# Substitutions in an antibody Fv against a Ycfa family protein

Target, a Ycfa family protein: MSNKLLPVPRRELIRRLGKLGFVGPFPGAGHEYMSRGLLEVRIPNPHGSDISTALLQKILKRAGISREEWFDTD

Starting Fv, numbered sequentially along each chain: VH: QVQLVQSGAEVKKPGSSVKVSCKASGGSFSRHTVSWVRQAPGQGLEWMGGILSAFGLINYAQKFQGRVTITADESTSTAYMELSSLRSEDTAVYYCARIGLTHGNAFDIWGQGTMVTVSS VL: DIQMTQSPSTLSASVGDRVTITCRASRDIDDYLAWYQQKPGKAPKLLIYLASTLQSGVPSRFSGSGSGTEFTLTISSLQPDDFATYYCQQAYSTPPWTFGGGTKVEIK

Predicted starting complex, target first:
Amino acid sequence: MSNKLLPVPRRELIRRLGKLGFVGPFPGAGHEYMSRGLLEVRIPNPHGSDISTALLQKILKRAGISREEWFDTD
Amino acid sequence: QVQLVQSGAEVKKPGSSVKVSCKASGGSFSRHTVSWVRQAPGQGLEWMGGILSAFGLINYAQKFQGRVTITADESTSTAYMELSSLRSEDTAVYYCARIGLTHGNAFDIWGQGTMVTVSS
Amino acid sequence: DIQMTQSPSTLSASVGDRVTITCRASRDIDDYLAWYQQKPGKAPKLLIYLASTLQSGVPSRFSGSGSGTEFTLTISSLQPDDFATYYCQQAYSTPPWTFGGGTKVEIK
């Protein structure tokens, strides 16, 4: 039974990507990023707001992370 | 358990090319970055390049740019490294290795190595 | 490229000794460092990743510490099976991922 994807603060996104083997964040052109091997994922700066569920879904897709993998990091 | 099994040793003449294979057994490797690392006799380890085939990503170390080609065949779970214009200093053991999904950018599984000897 | 300097290049020790190997990065790499063991004729084997996390199946006498530019691998009580060459590897953001020159541990 999968849980619904929820907004998260930027700090929480970084922490949970780290649990999934991503390293960073690092400075990049225009945005910070995290990486796992050759894969790089841009980390948004929502200026104090949570990362929306829509944006989070895009990030997880680019990172190749399933909902189950994401949920298991909570 | 995933294992990386490499093709056998090769003896090559200067100026020729070699193509080494690396097959994942017991699973797929397409979602892992698979890299090639070489070790000349009595020397350390040198990263040559890598491929993340599920995302179509390839990167080569600058030293080998133009001489190395890394490919993968997802249907056979096999990566390939081809090194052209061989010289005696290319004599080395060539390893494939993968980056684990929870290991940072560390290589959690290595192939057994393929000795390539370049001599006239 | 990030240069990795490893010391000593060779050390001799007795069974039961505490062994420490050091690795320096040419720039701050946070804790993104791995340690490998290699025996003659064999592939490297991952011991430690993220500076201090022990790989599954690796004996607890192995430990890693450090962050930034200075890192250590410690073997708390050297065993006959620990005769090998040890390499550090920076695992920082993007390739090339570079290795230290190695430390050969010889058992007296």

All structures and effects described here were predicted by computation, not measured.

## Light Y to W at position 92 and W to V at position 97

With this pair engineered in, the target met a looser predicted partner. Light W92 reached target V23 and G24 as well as F26, but light V97 lost the contact with target G37. Light Y32 also lost its hydrogen bond to the target G24 backbone. The starting design remained the current lead.

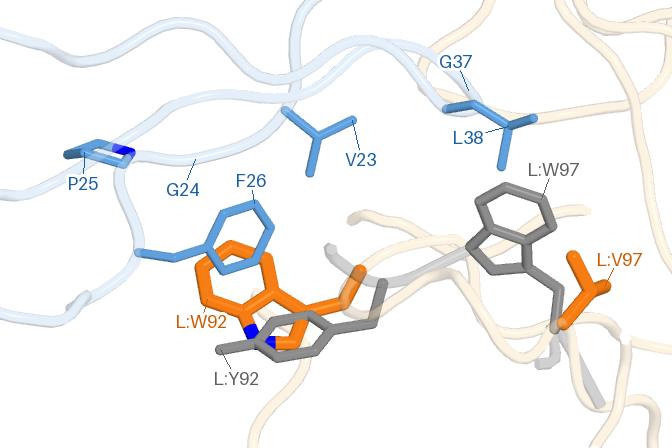
Light positions 92 (Y to W) and 97 (W to V) near target F26 and G37, with old side chains gray, new ones orange and target residues blue. Each close-up shows one of several predicted models, with close polar atoms joined by dashes; only those that persist from model to model count as bonds in the text.

## Heavy G to S at position 50 and L to I at 57; light Y to F at 32 and P to L at 95

Introducing these substitutions sharply decreased predicted affinity. Heavy L57 and light P95 had rested against target L38, while light Y32 had covered target V23 and F26. The variant could not be placed reliably, leaving the cause unclear.

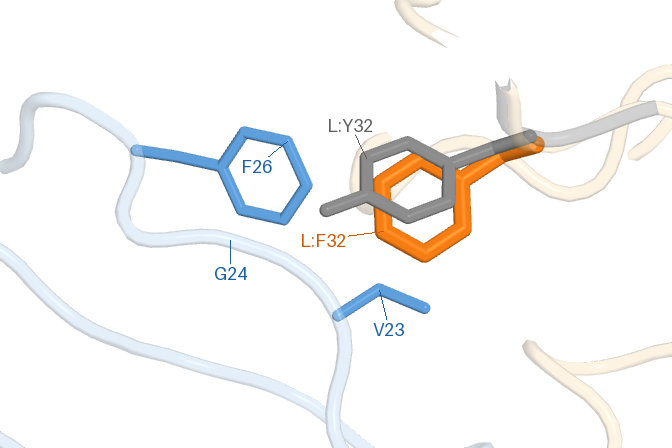
Light Y to F at position 32, overlaid on the earlier pose beside target V23, G24 and F26.

## Heavy R to L at position 31 and L to W at 52

For this variant, modelled binding strength shrank greatly, and no dependable pose emerged. Heavy R31 had hydrogen-bonded to the target G64 backbone, which a leucine side chain cannot do. Tryptophan may also have been too bulky where heavy L52 had met target L38 and L39.

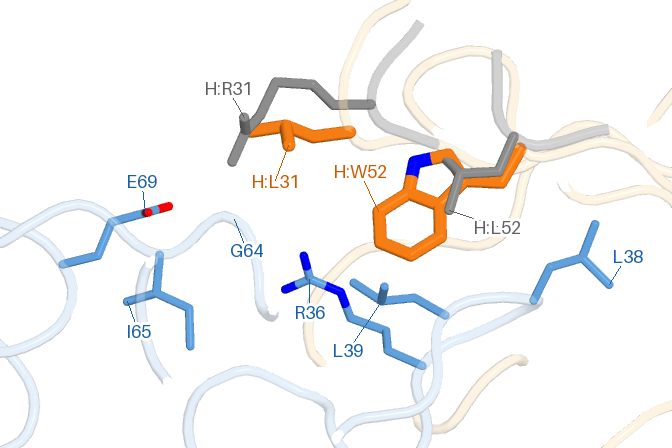
Heavy positions 31 (R to L) and 52 (L to W), overlaid on the earlier pose near target R36, L38, L39 and G64.

## Heavy I to D at position 51; light Y to L at 32

With both in place, the Fv was expected to bind far worse, and its position was uncertain. Leucine removed the light Y32 ring from target V23 and F26. Heavy I51 had only grazed target L38, but a charge at this usually buried position may have disturbed CDR-H2.

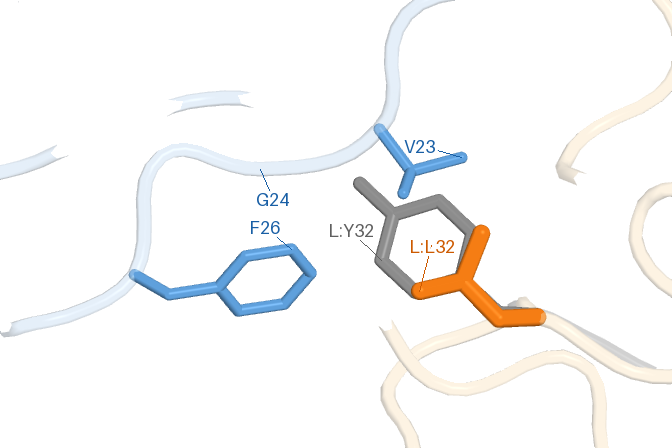
Light Y to L at position 32, overlaid on the earlier pose beside target V23, G24 and F26.

## Heavy G to A at position 104; light Q to E at 55

The target found this variant a much tighter partner in the prediction, and it became the current lead. The contacts did not explain why: heavy A104 brushed target G21 and V23 as glycine had, and light position 55 made no lasting contact. Alanine may have stiffened CDR-H3, but neither substitution was tested alone.

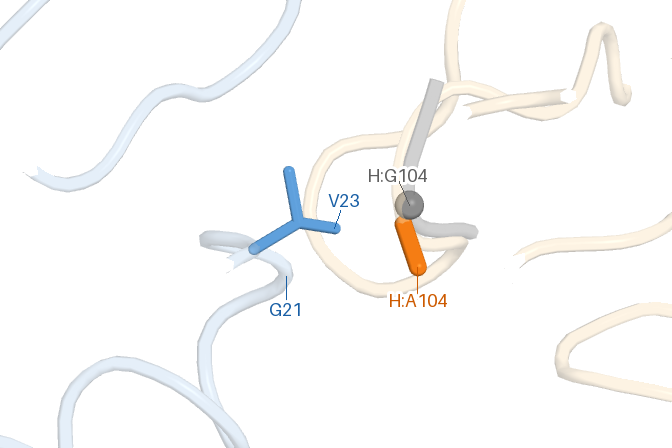
Heavy G to A at position 104 beside target G21 and V23.

## Heavy L to F at position 101, T to E at 102 and A to G at 104; light S to K at 93

Introducing this set greatly decreased computed affinity. Light K93 still touched target F26 but lacked serine's hydrogen bond to target Y33. Heavy F101 traded a backbone hydrogen bond with target R36 for one with G21, heavy E102 withdrew from target K19 and L20, and heavy position 104 lost its methyl group.

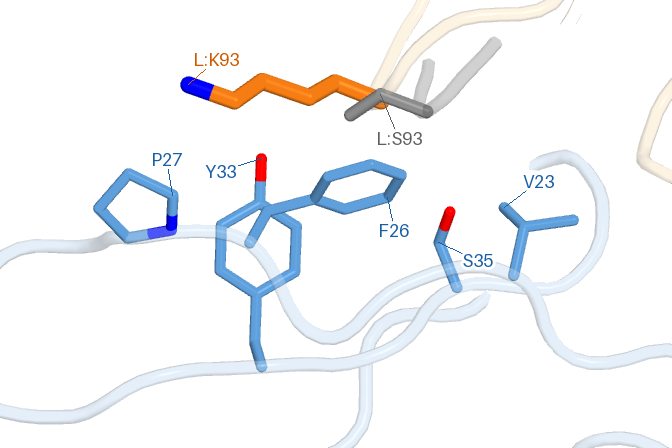
Light S to K at position 93 near target F26, Y33 and S35.

## Heavy R to K at position 31; light D to K at 31

Predicted binding strength grew, making this variant the current lead. Heavy K31 gave up arginine's salt bridge to target E69 and hydrogen bond to G64, but escaped the like charge of target R36. Light K31 made no stable contact. Reduced repulsion may have helped, as may new packing of heavy N105 on target V23 and light S93 on target Y33.

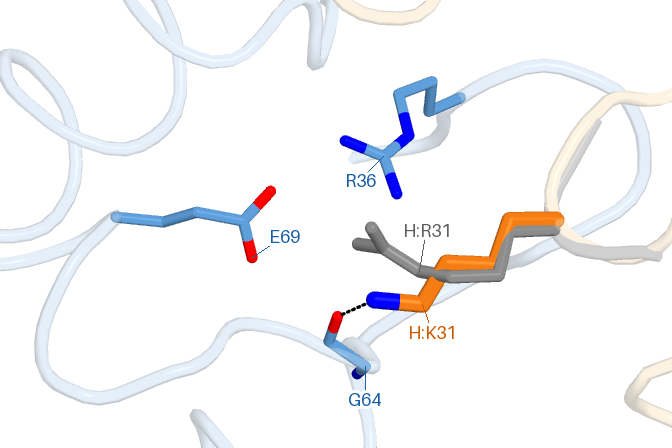
Heavy R to K at position 31 near target R36, G64 and E69.

## Heavy G to W at position 50, L to I at 57, I to Q at 99 and T to L at 102

So substituted, the Fv was expected to bind worse. Heavy W50 pressed against target L38, but light W97 lost that residue and heavy I57 no longer reached target L39, suggesting that added bulk displaced existing contacts. Heavy Q99 and L102 stayed peripheral.

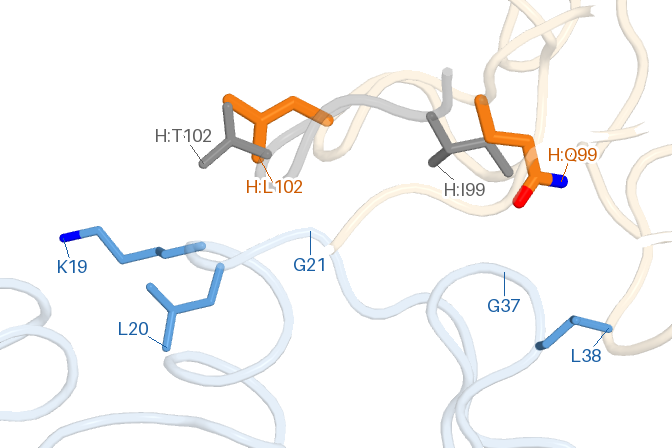
Heavy positions 99 (I to Q) and 102 (T to L) near target K19, L20, G21, G37 and L38.

## Heavy A to L at position 104; light W to I at 97

This pair gave the target a much looser modelled partner. Heavy L104 packed more fully against target G21 and V23, but light I97 abandoned target G37 and L38, and light Y32 lost its hold on target G24 and F26. As with valine, a smaller side chain apparently could not match tryptophan's reach.

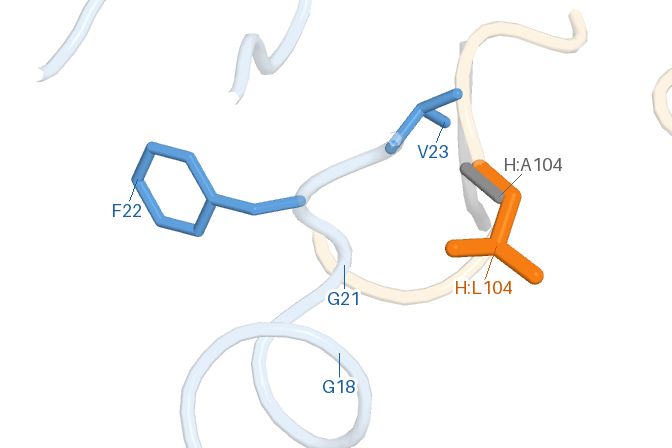
Heavy A to L at position 104 beside target G21 and V23.

## Heavy I to T at position 58, I to L at 99, L to F at 101 and A to G at 104

Introducing these decreased predicted affinity. Heavy T58 and L99 stayed marginal, and heavy F101 leaned on target R36. Heavy G104 slipped away from target G21, and heavy N105 from target V23. Both variants restoring this glycine fared worse, though both also carried heavy F101.

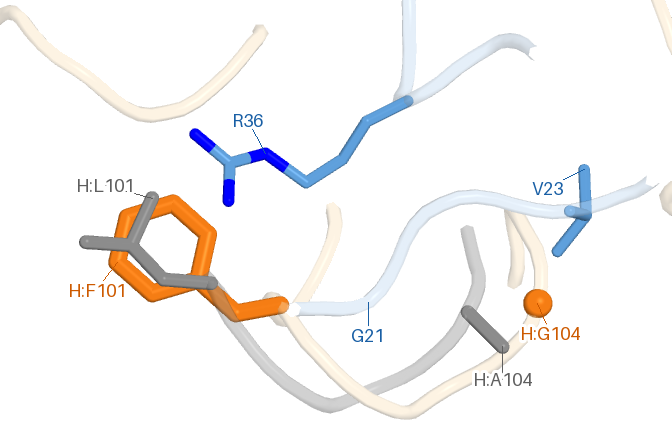
Heavy positions 101 (L to F) and 104 (A to G) near target G21, V23 and R36.

## Heavy T to S at position 33, G to P at 50, L to K at 57 and I to L at 58

Computed binding strength shrank steeply. Heavy S33 lost threonine's packing on target G37 and L38 and its hydrogen bond to the L38 backbone. Heavy P50 met target L38, but heavy K57 and L58 lost contact. Lysine probably suited the nonpolar patch poorly.

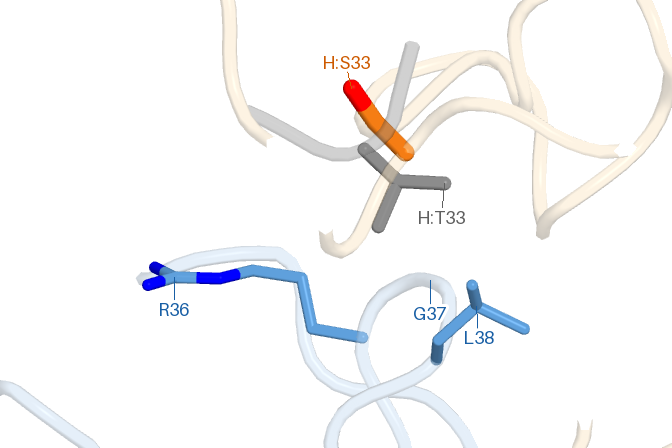
Heavy T to S at position 33 beside target R36, G37 and L38.

## Heavy L to G at positions 52 and 57

With two glycines in place, the Fv was predicted to bind worse. Both leucines had covered target L38 and L39, whereas the glycines only skimmed L38, and heavy F55 shifted from target L39 to R62. A new salt bridge from heavy K31 to target E69 apparently could not repay the lost hydrophobic packing.

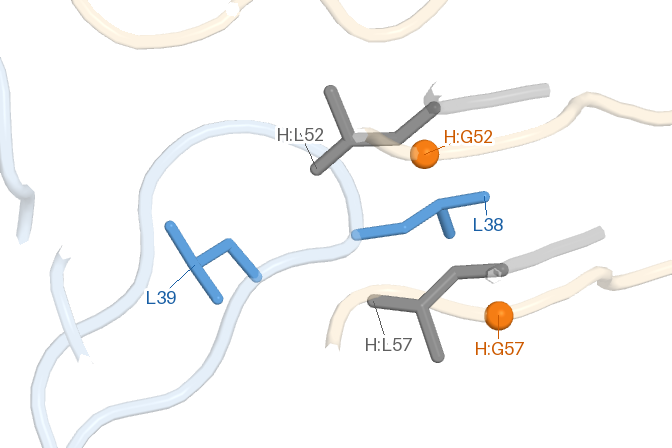
Heavy L to G at positions 52 and 57 beside target L38 and L39.

## Heavy H to Y at position 103; light P to M at 95

The target gained a looser predicted partner here. Heavy Y103 lost a faint contact with target G21. Light M95 still met target L38, but light W97 no longer did, and light S93 lost its backbone hydrogen bond to target S35. Proline's rigidity may have kept these CDR-L3 neighbours aligned.

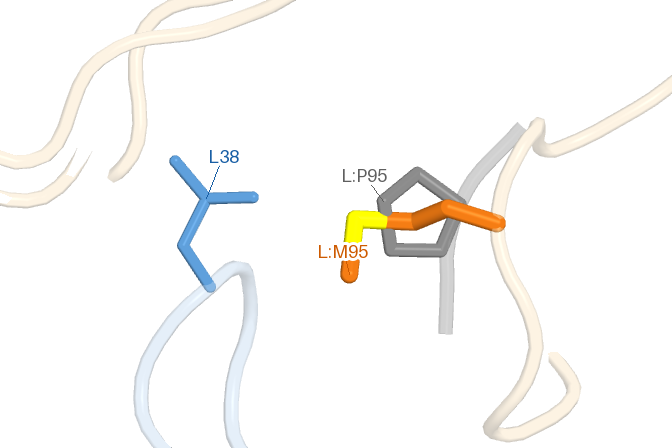
Light P to M at position 95 beside target L38.

## Heavy S to A at position 53, A to L at 54 and H to Q at 103; light D to S at 30

Introducing these increased modelled affinity, and the variant became the current lead. None of the new residues held a contact, so the effect was presumably indirect. Heavy I99 settled against target G37, and heavy K31 formed a salt bridge with target E69, despite nearing R36.

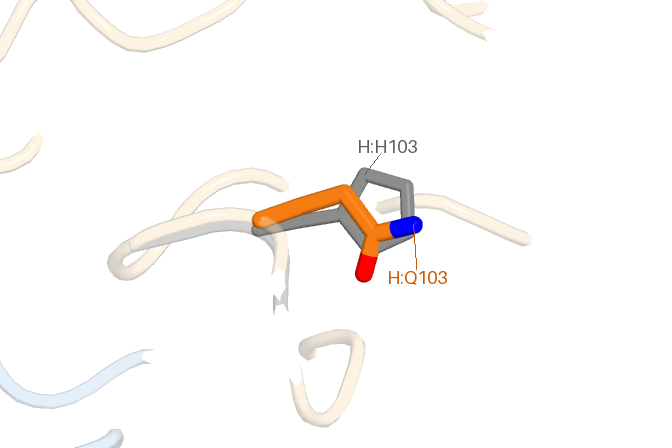
Heavy H to Q at position 103, with no target residue near enough to draw.

## Heavy L to A at position 101 and N to D at 105

Predicted binding strength shrank markedly. Heavy A101 lost leucine's packing on target R36. Heavy D105 kept the hydrogen bond to the target G37 backbone but moved from V23 to R36, without a salt bridge. Heavy T33 and I99 both came off target G37, suggesting wider loosening.

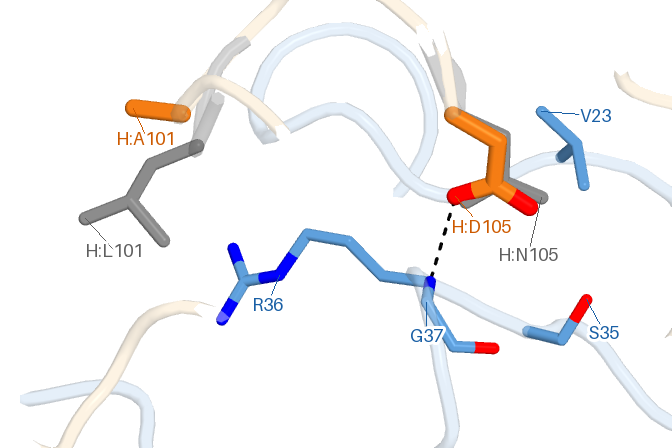
Heavy positions 101 (L to A) and 105 (N to D) near target V23, R36 and G37.

## Light Y to I at position 32 and W to R at 97

With these in place, the Fv was expected to bind worse. Light I32 still covered target V23 and F26 but had no hydroxyl for the G24 backbone. Light R97 lost target L38 and scarcely reached G37, probably a poor setting for a charge.

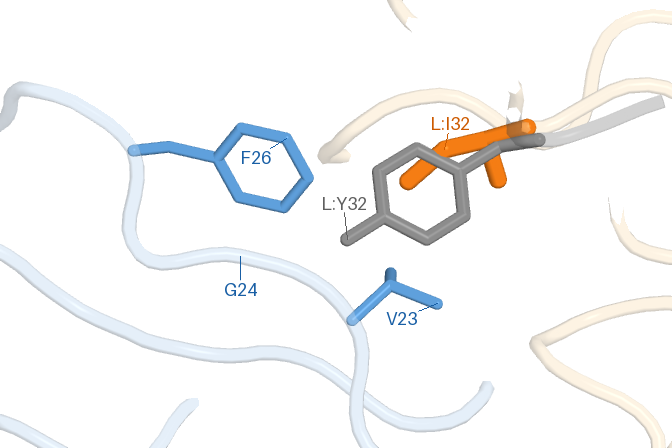
Light Y to I at position 32 beside target V23, G24 and F26.

## The final design

The best design, predicted to bind far better than the start, carried heavy K31, A53, L54, Q103 and A104 with light S30, K31 and E55.

Final sequence: VH: QVQLVQSGAEVKKPGSSVKVSCKASGGSFSKHTVSWVRQAPGQGLEWMGGILALFGLINYAQKFQGRVTITADESTSTAYMELSSLRSEDTAVYYCARIGLTQANAFDIWGQGTMVTVSS VL: DIQMTQSPSTLSASVGDRVTITCRASRDISKYLAWYQQKPGKAPKLLIYLASTLESGVPSRFSGSGSGTEFTLTISSLQPDDFATYYCQQAYSTPPWTFGGGTKVEIK

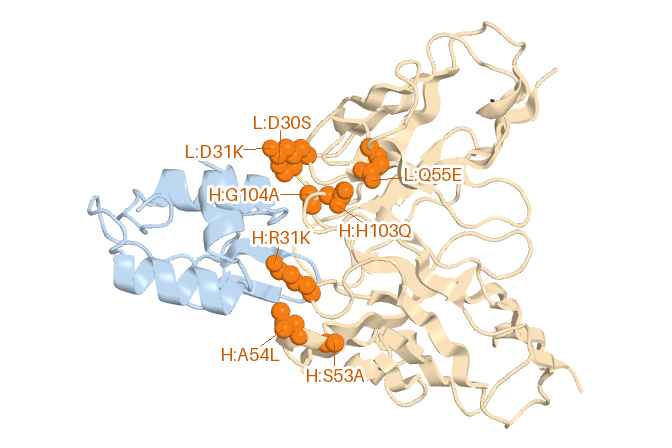
The final complex, with the target pale blue, the Fv pale orange and side chains differing from the start as orange spheres.

## What this target wants

The predictions favored a hydrophobic cover for target G37, L38 and L39, supplied by heavy L52, F55, L57 and I99 with light P95 and W97. Target V23 and F26 suited the aromatic rings of light Y32 and Y92, and target R36 the nonpolar heavy L101. Neutral polar residues provided hydrogen bonds: heavy T33, heavy N105 and light Y32 to the target backbone at L38, G37 and G24 respectively, and light S93 to target Y33. At the edges, the favored design had a lysine at heavy 31 near target E69 and a small alanine at heavy 104.

The predictions disfavored variants that replaced light Y32 or W97, stripped the CDR-H2 leucines, or brought extra bulk or charge to target L38. Gains came from peripheral substitutions that left this core intact. Every variant combined substitutions, so the preference at any single position remains an inference.